Client: The target is a DMP19 C-terminal domain-containing protein from Bacillales, of the DNA mimic family, possibly just one domain of it.

Target sequence: MKKPKVNKKEVRQPEEIWNAVIAALVEYEYPTESEAVNDAFNLFHYYSGMESGGHEGFLSAAEDMIEAVGSEHYFQELIAALEKIGAHDCARIEKAYGQKLWSLYQALEHDESEEDPFYRLIEKADEEYGRLGGKLEQMLEGYFIEHYHDFIDVVEK

Starting 66-residue minibinder: RNEEKKEFSRRLFKILKDNDGDLDDIKEKFKELIEEIREKGFDERYVLSIYVIFKFKLKRLLKKNS

This is the structural model for those sequences.
Amino acid sequence: MKKPKVNKKEVRQPEEIWNAVIAALVEYEYPTESEAVNDAFNLFHYYSGMESGGHEGFLSAAEDMIEAVGSEHYFQELIAALEKIGAHDCARIEKAYGQKLWSLYQALEHDESEEDPFYRLIEKADEEYGRLGGKLEQMLEGYFIEHYHDFIDVVEK
Amino acid sequence: RNEEKKEFSRRLFKILKDNDGDLDDIKEKFKELIEEIREKGFDERYVLSIYVIFKFKLKRLLKKNS
């Protein structure tokens, strides 16, 4: 798939870049052949899921992506992407909790007794995330500002 | 505010899960959810995040049903 086209006048300020990148991600079919697009896709859905619903929200948002590429590969790539943008604490959290939470999340489909273990681990992981103070959005914004040409094709018309 | 966001997140995924393939009903319920989020004064970046998650999940759901 070719990069979505965006008019130059729509990417002149940070907020416009943010909106343009996110709109373009909706156009892609995950996974893509582009590592850069996959990283942006994984990072955005991690960010938006975590900020809206914690790890439960993240797992629900990312479910189709995790299933498409496999959980080991998905979390390996997500953790590497988080470290690449400087979100080392987020990377540490997902290294400690991500795949275990995914396993419990899937187990709930077949075993209601997994509900308590799942939500106890969710609470622990979400508490660690909450202590970070919201720096992930800032790091992701910086990443989009620096790399948006990897995801969109800026045109003058 | 965190507890409200978690409740909105659960409603989002419940809309997609409970309305299995009824596209018109899913879209109507999502529109109601977004209107409520906007009325409560959440910022546009949050609203955009919810919208994009919905669009991705809906696109995936439509592929499963094709």

What is the site like?

Consultant: It is mostly helical. Nonpolar target residues such as Ile22, Val26, Phe41 and Phe44 lie beside the small Ser48, Ser52 and Gly53, amid many acidic side chains. The binder presents its first and third helices. Every structure and binding effect here is a computational prediction, not a measurement. Each trial is compared with the incumbent, the best design so far.

Client: True or false: L48T, F56N and K59N together would outperform the starting design.

Consultant: False, they are predicted to roughly tie. On the binder's third helix, Thr48 keeps target Ile22 but loses Asn19, and Asn56 keeps target Phe41 while trading Met65 for His45. Asn59 gives up lysine's backbone hydrogen bonds and its salt bridge to target Glu29. These losses don't explain a tie. The starting design stays.

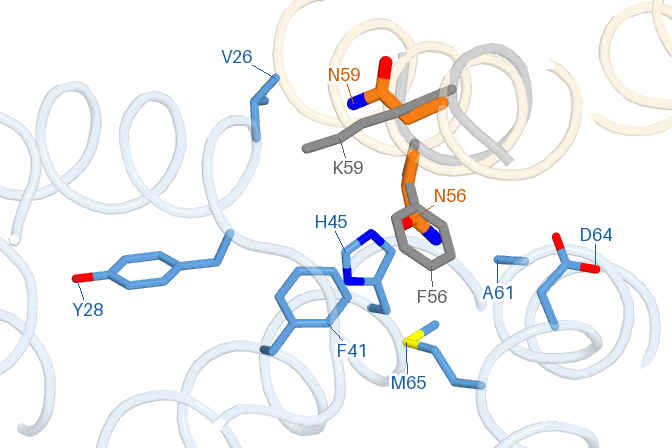
F56N and K59N near target Val26, Phe41 and His45, with old side chains gray, new ones orange and target residues blue. Dashes in these pictures mark polar contacts in a single prediction; the text counts only contacts that most of the models share.

Client: Consider L48A. Does it raise, lower or preserve binding?

Consultant: It raises predicted binding, making a new incumbent. Binder Leu48 rested against target Asn19 and Ile22, whereas alanine only grazes Ile22. Lost contact doesn't explain a gain, though leucine's bulk may have hindered the helix from settling.

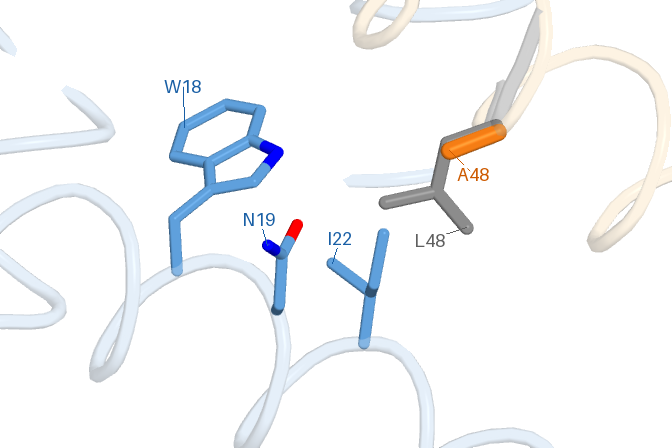
L48A beside target Trp18, Asn19 and Ile22.

Client: Could K31A weaken the interaction?

Consultant: Unlikely; it should stay similar. Neither lysine nor alanine at this spot in the binder's second helix keeps contact with the target. Lysine stays.

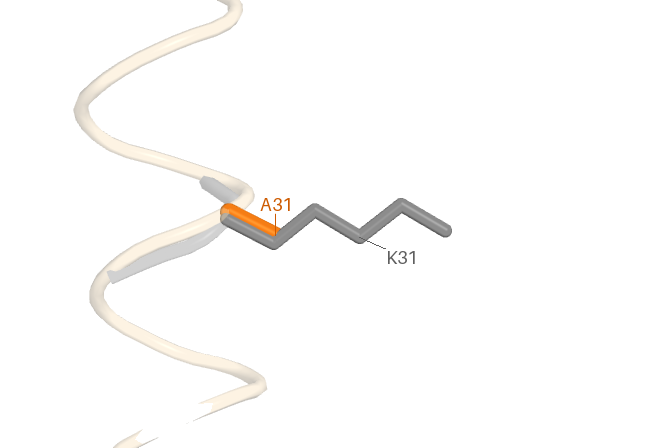
K31A, with no target residue close enough to draw.

Client: Could A48Q, S49I and V52T cost the binder some grip?

Consultant: No, the predicted grip tightens, and all three are carried forward. Binder Ser49 only brushed the target, but isoleucine lies against Ser48, Glu51 and Ser52. Binder Thr52, shaped much like valine, keeps target Ile22 and Phe44 but loses Val26, while Gln48 makes no lasting contact. The pose shifts, with binder Ser9 now hydrogen-bonding to target Ser52. Isoleucine's larger surface plausibly helps, but no substitution can be credited alone.

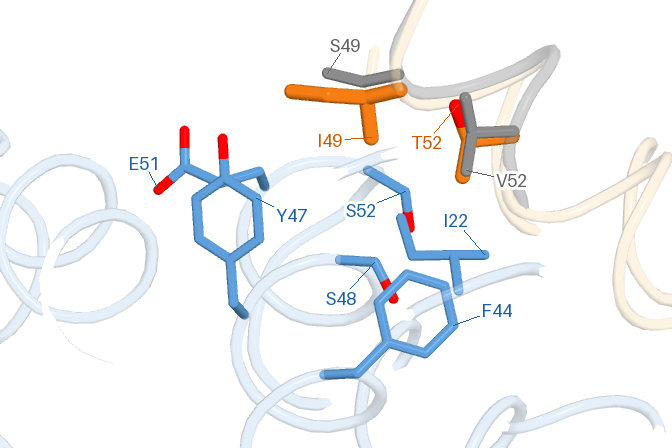
V52T and S49I near target Ile22, Phe44, Ser48 and Ser52, with the old binder laid onto the new pose.

Client: Tell me whether D22S affects binding.

Consultant: It doesn't appear to, in the predictions. This binder loop position doesn't engage the target with either side chain, so the incumbent stands.

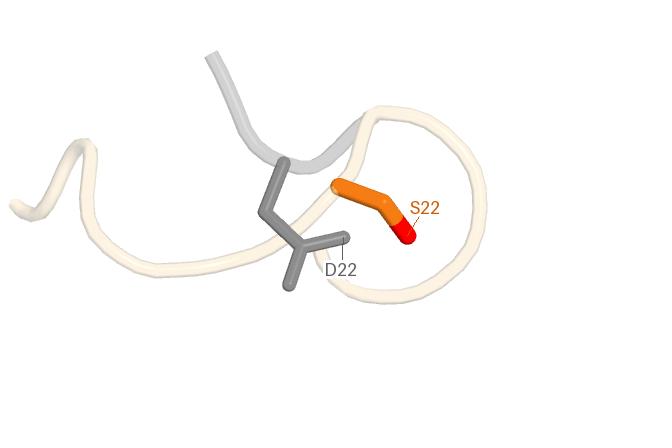
D22S, with no target residue within drawing range.

Client: True or false: I26V, Y51Q and L62I would outperform the incumbent.

Consultant: False, a tie is expected, so none is kept. These positions in the binder's second and third helices hold no target contact before or after. Elsewhere, binder Arg60 loses its bonds to target Val26, Tyr28 and Glu29, while Lys57 gains bonds to target Ser60 and Asp64, perhaps compensating.

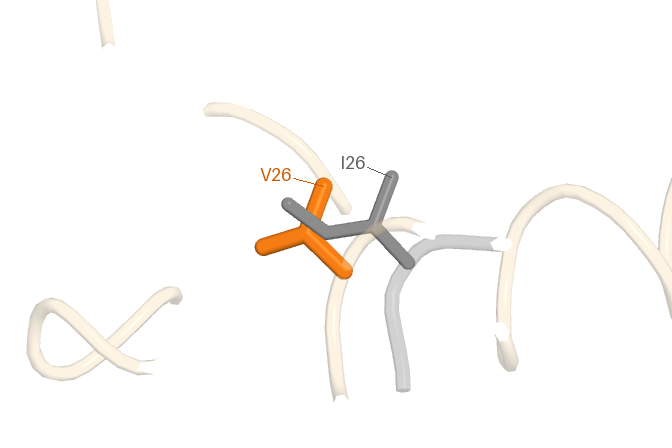
I26V, with no target residue near enough to show.

Client: Consider R60P. Does binding rise, fall or hold?

Consultant: It is predicted to fall, so arginine stays. Binder Arg60, late in the third helix, hydrogen-bonds to the backbone of target Val26 and Tyr28, leans on Val26 and Phe41, and pairs with Glu29. Proline does none of this. It also lacks the backbone NH a helix needs, so distortion may contribute.

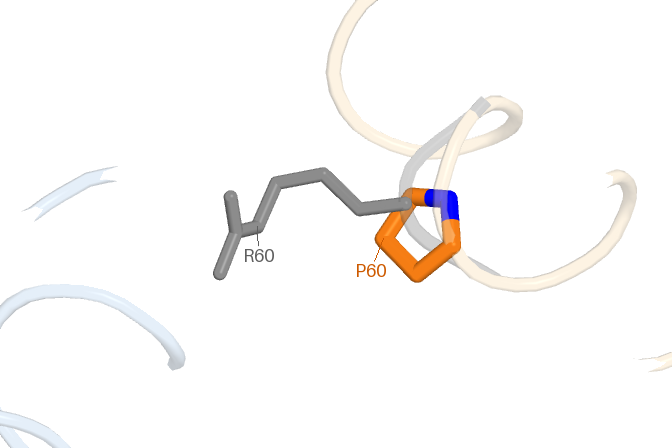
R60P, with the old binder laid onto the new pose and no target residue in range.

Client: Could S9P, F13W and R60L weaken the interaction?

Consultant: Yes, predicted binding is far weaker, and the set is dropped. In the binder's first helix, Pro9 loses serine's hydrogen bond to target Ser52. Trp13 keeps target Ser60 and Ala61, hydrogen-bonding to the former, but loses Gly57. Binder Leu60 swaps arginine's network for contact with target Asp64, whose charge it cannot complement. Proline may strain the helix too, but the blame can't be apportioned.

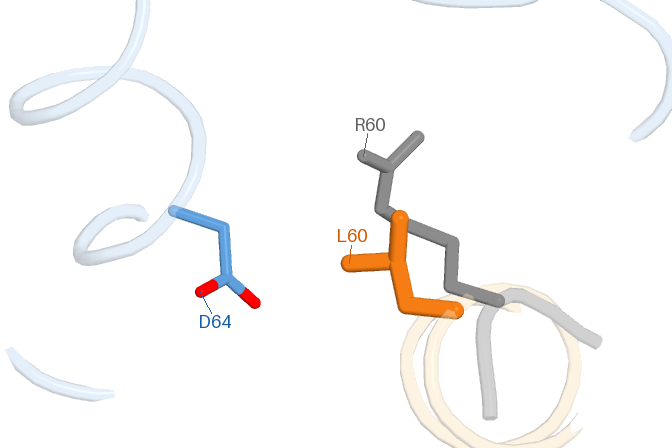
R60L beside target Asp64, with the old binder laid onto the new pose.

Client: Could D18E loosen the binder's grip?

Consultant: No, the modelled grip stays as before. This first-helix binder residue keeps its charge and still has no stable target partner. The incumbent remains.

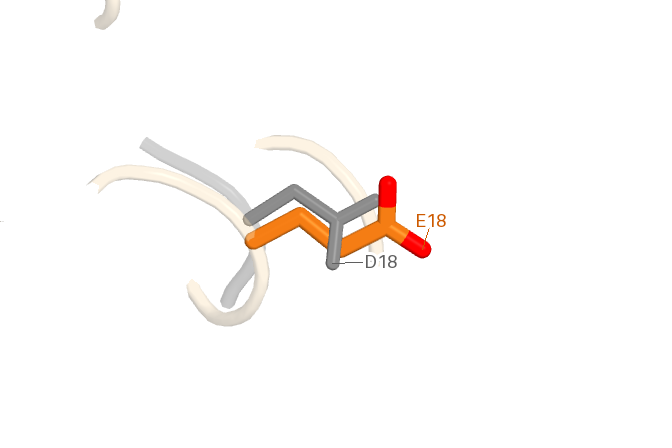
D18E, with no target residue close enough to draw.

Client: Tell me whether D24E, K31A and R38K affect binding.

Consultant: They aren't predicted to, and none is adopted. All sit in the binder's second helix, where neither the old nor the new side chains engage the target.

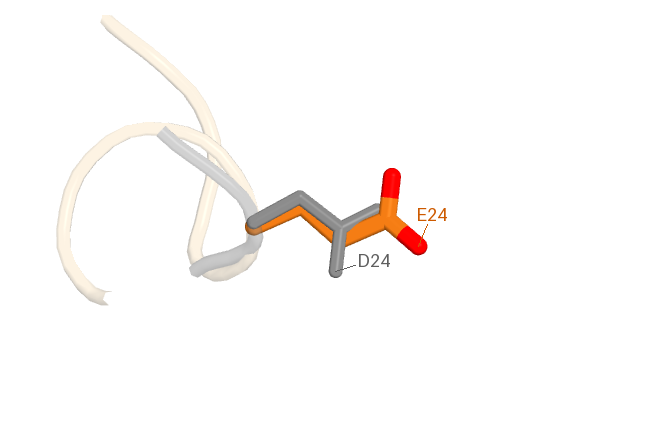
D24E, with no target residue within drawing range.

Client: True or false: K40E would outperform the incumbent.

Consultant: False, the two should tie. Reversing a charge could matter against an acidic target, but this second-helix binder position has no lasting contact either way. Lysine stays.

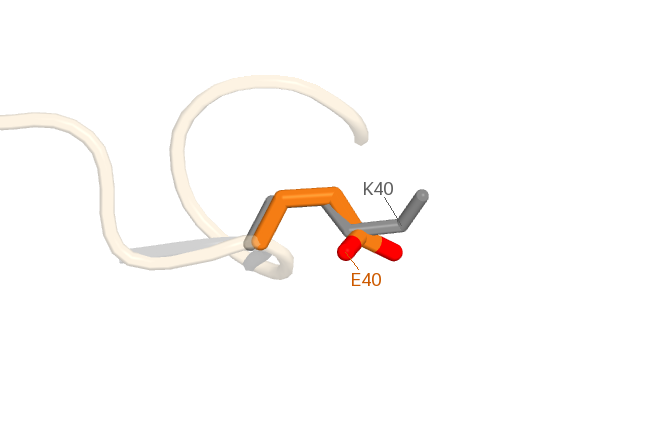
K40E, with no target residue near enough to show.

Client: Consider K5H, T52G and R60W. Do they raise, lower or preserve binding?

Consultant: They lower computed binding and are discarded. Binder His5, like lysine, only skims the target. Binder Gly52 loses threonine's packing against target Ile22 and Phe44, and Trp60 leaves arginine's partners for target Tyr30, Asp64 and Met65. Glycine could leave a gap and loosen the helix, though this trial doesn't isolate it.

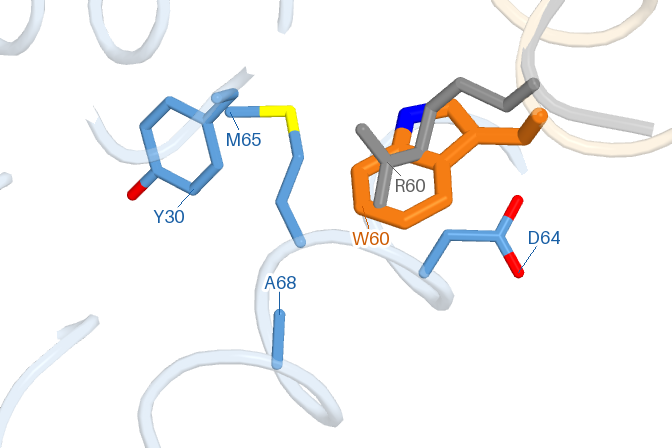
R60W near target Tyr30, Asp64 and Met65, with the old binder laid onto the new pose.

Client: Could R10Q, R45A and R60P weaken the interaction?

Consultant: Yes, they likely weaken it, so the incumbent stands. Binder Gln10 replaces a salt bridge to target Glu56 with hydrogen bonds to Glu56 and Tyr119. Binder Ala45 forfeits salt bridges to target Glu51 and Glu137, and Pro60 again loses arginine's contacts. Shedding positive charge may hurt here, but R60P was already unfavorable alone, so the others' share is unclear.

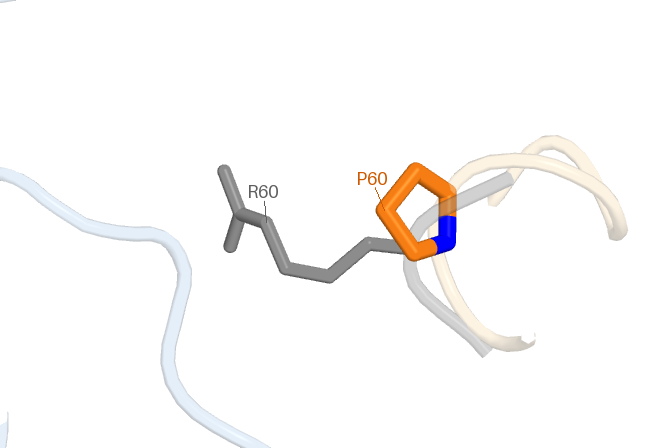
R60P, with the old binder laid onto the new pose and no target residue in range.

Client: Could K5E cost the binder some grip?

Consultant: No, the expected grip is about the same, and lysine is retained. Binder Lys5 only brushes target Glu51, Ser52 and Gly53, and glutamate brushes the last two, presumably too lightly for charge to matter. Binder Arg60 also loses its salt bridge to target Glu29, without evident cost.

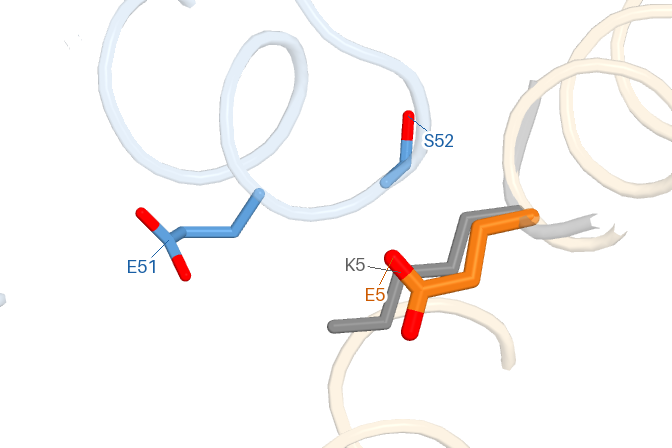
K5E beside target Glu51 and Ser52.

Client: Tell me whether F56H affects binding.

Consultant: It seems to: predicted binding weakens, so phenylalanine stays. Binder Phe56 nestles among target Leu25, Val26, Phe41, Phe44 and His45. Histidine loses Phe44, and its smaller, polar ring probably suits this largely nonpolar patch less well. Asparagine here did tie earlier, but alongside other substitutions and before the pose shifted, so the preference may depend on context.

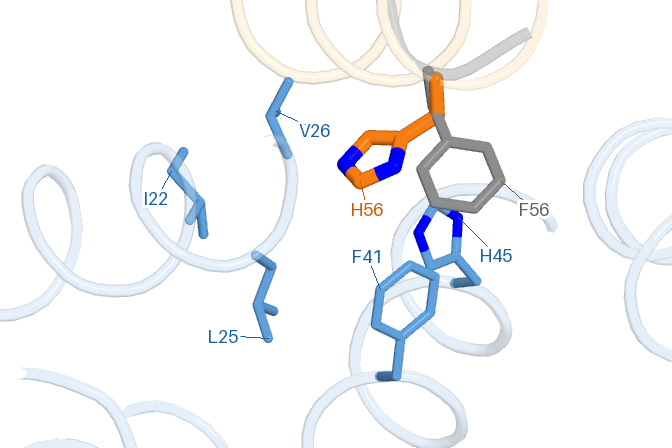
F56H among target Leu25, Val26, Phe41 and His45, with the old binder laid onto the new pose.

Client: True or false: R60W alone would outperform the incumbent.

Consultant: False, they are predicted to tie, and arginine is kept. Binder Trp60 abandons arginine's bonds and lies against target Asp64 and Met65, while binder Arg45 gains target Glu15 and Trp18. These contacts may compensate, so arginine is not indispensable. That also points to T52G in the earlier loss with tryptophan, though K5H was never tried alone.

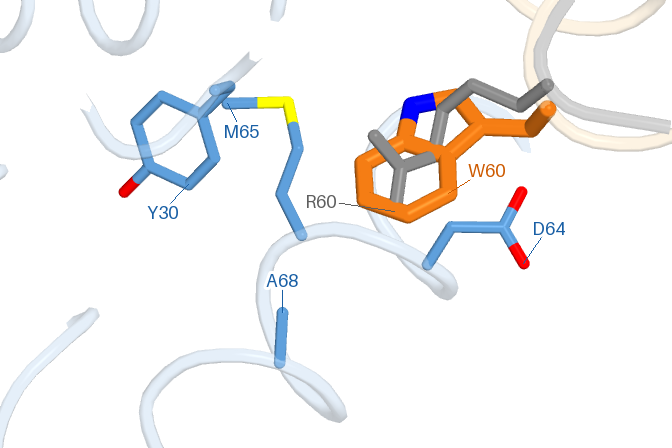
R60W near target Tyr30, Asp64 and Met65, with the old binder laid onto the new pose.

Client: Which design comes out best?

Consultant: The one from the fourth trial, carrying L48Q, S49I and V52T relative to the start. It is predicted to bind better than the starting design, with a confidently modelled interface.

Final sequence: RNEEKKEFSRRLFKILKDNDGDLDDIKEKFKELIEEIREKGFDERYVQIIYTIFKFKLKRLLKKNS

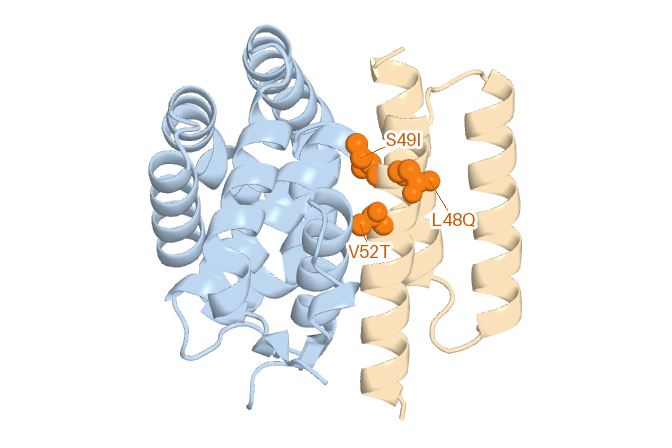
The final complex, with the target pale blue, the binder pale orange and side chains that differ from the start as orange spheres.

Client: So what does this target want from a binder?

Consultant: The predictions favor a packed third helix flanked by positive charges. Binder Phe56 and Thr52 cover the target's nonpolar patch around Ile22, Phe41 and Phe44, while Ile49 and Ile53 rest on target Ser48. From the binder's first helix, Phe13 lies over target Gly57 and Ala61, and Ser9 hydrogen-bonds to target Ser52.

Binder Lys6, Arg10, Lys17, Arg45, Arg60 and Lys63 meet the target's acidic residues, although most were not tested individually and tryptophan can replace Arg60. At binder position 48, alanine is preferred to leucine, and the final glutamine needs no contact.

The predictions argue against proline at binder position 60, histidine at 56 and, less certainly, proline at 9 or glycine at 52. The substitutions tried away from the interface make little predicted difference.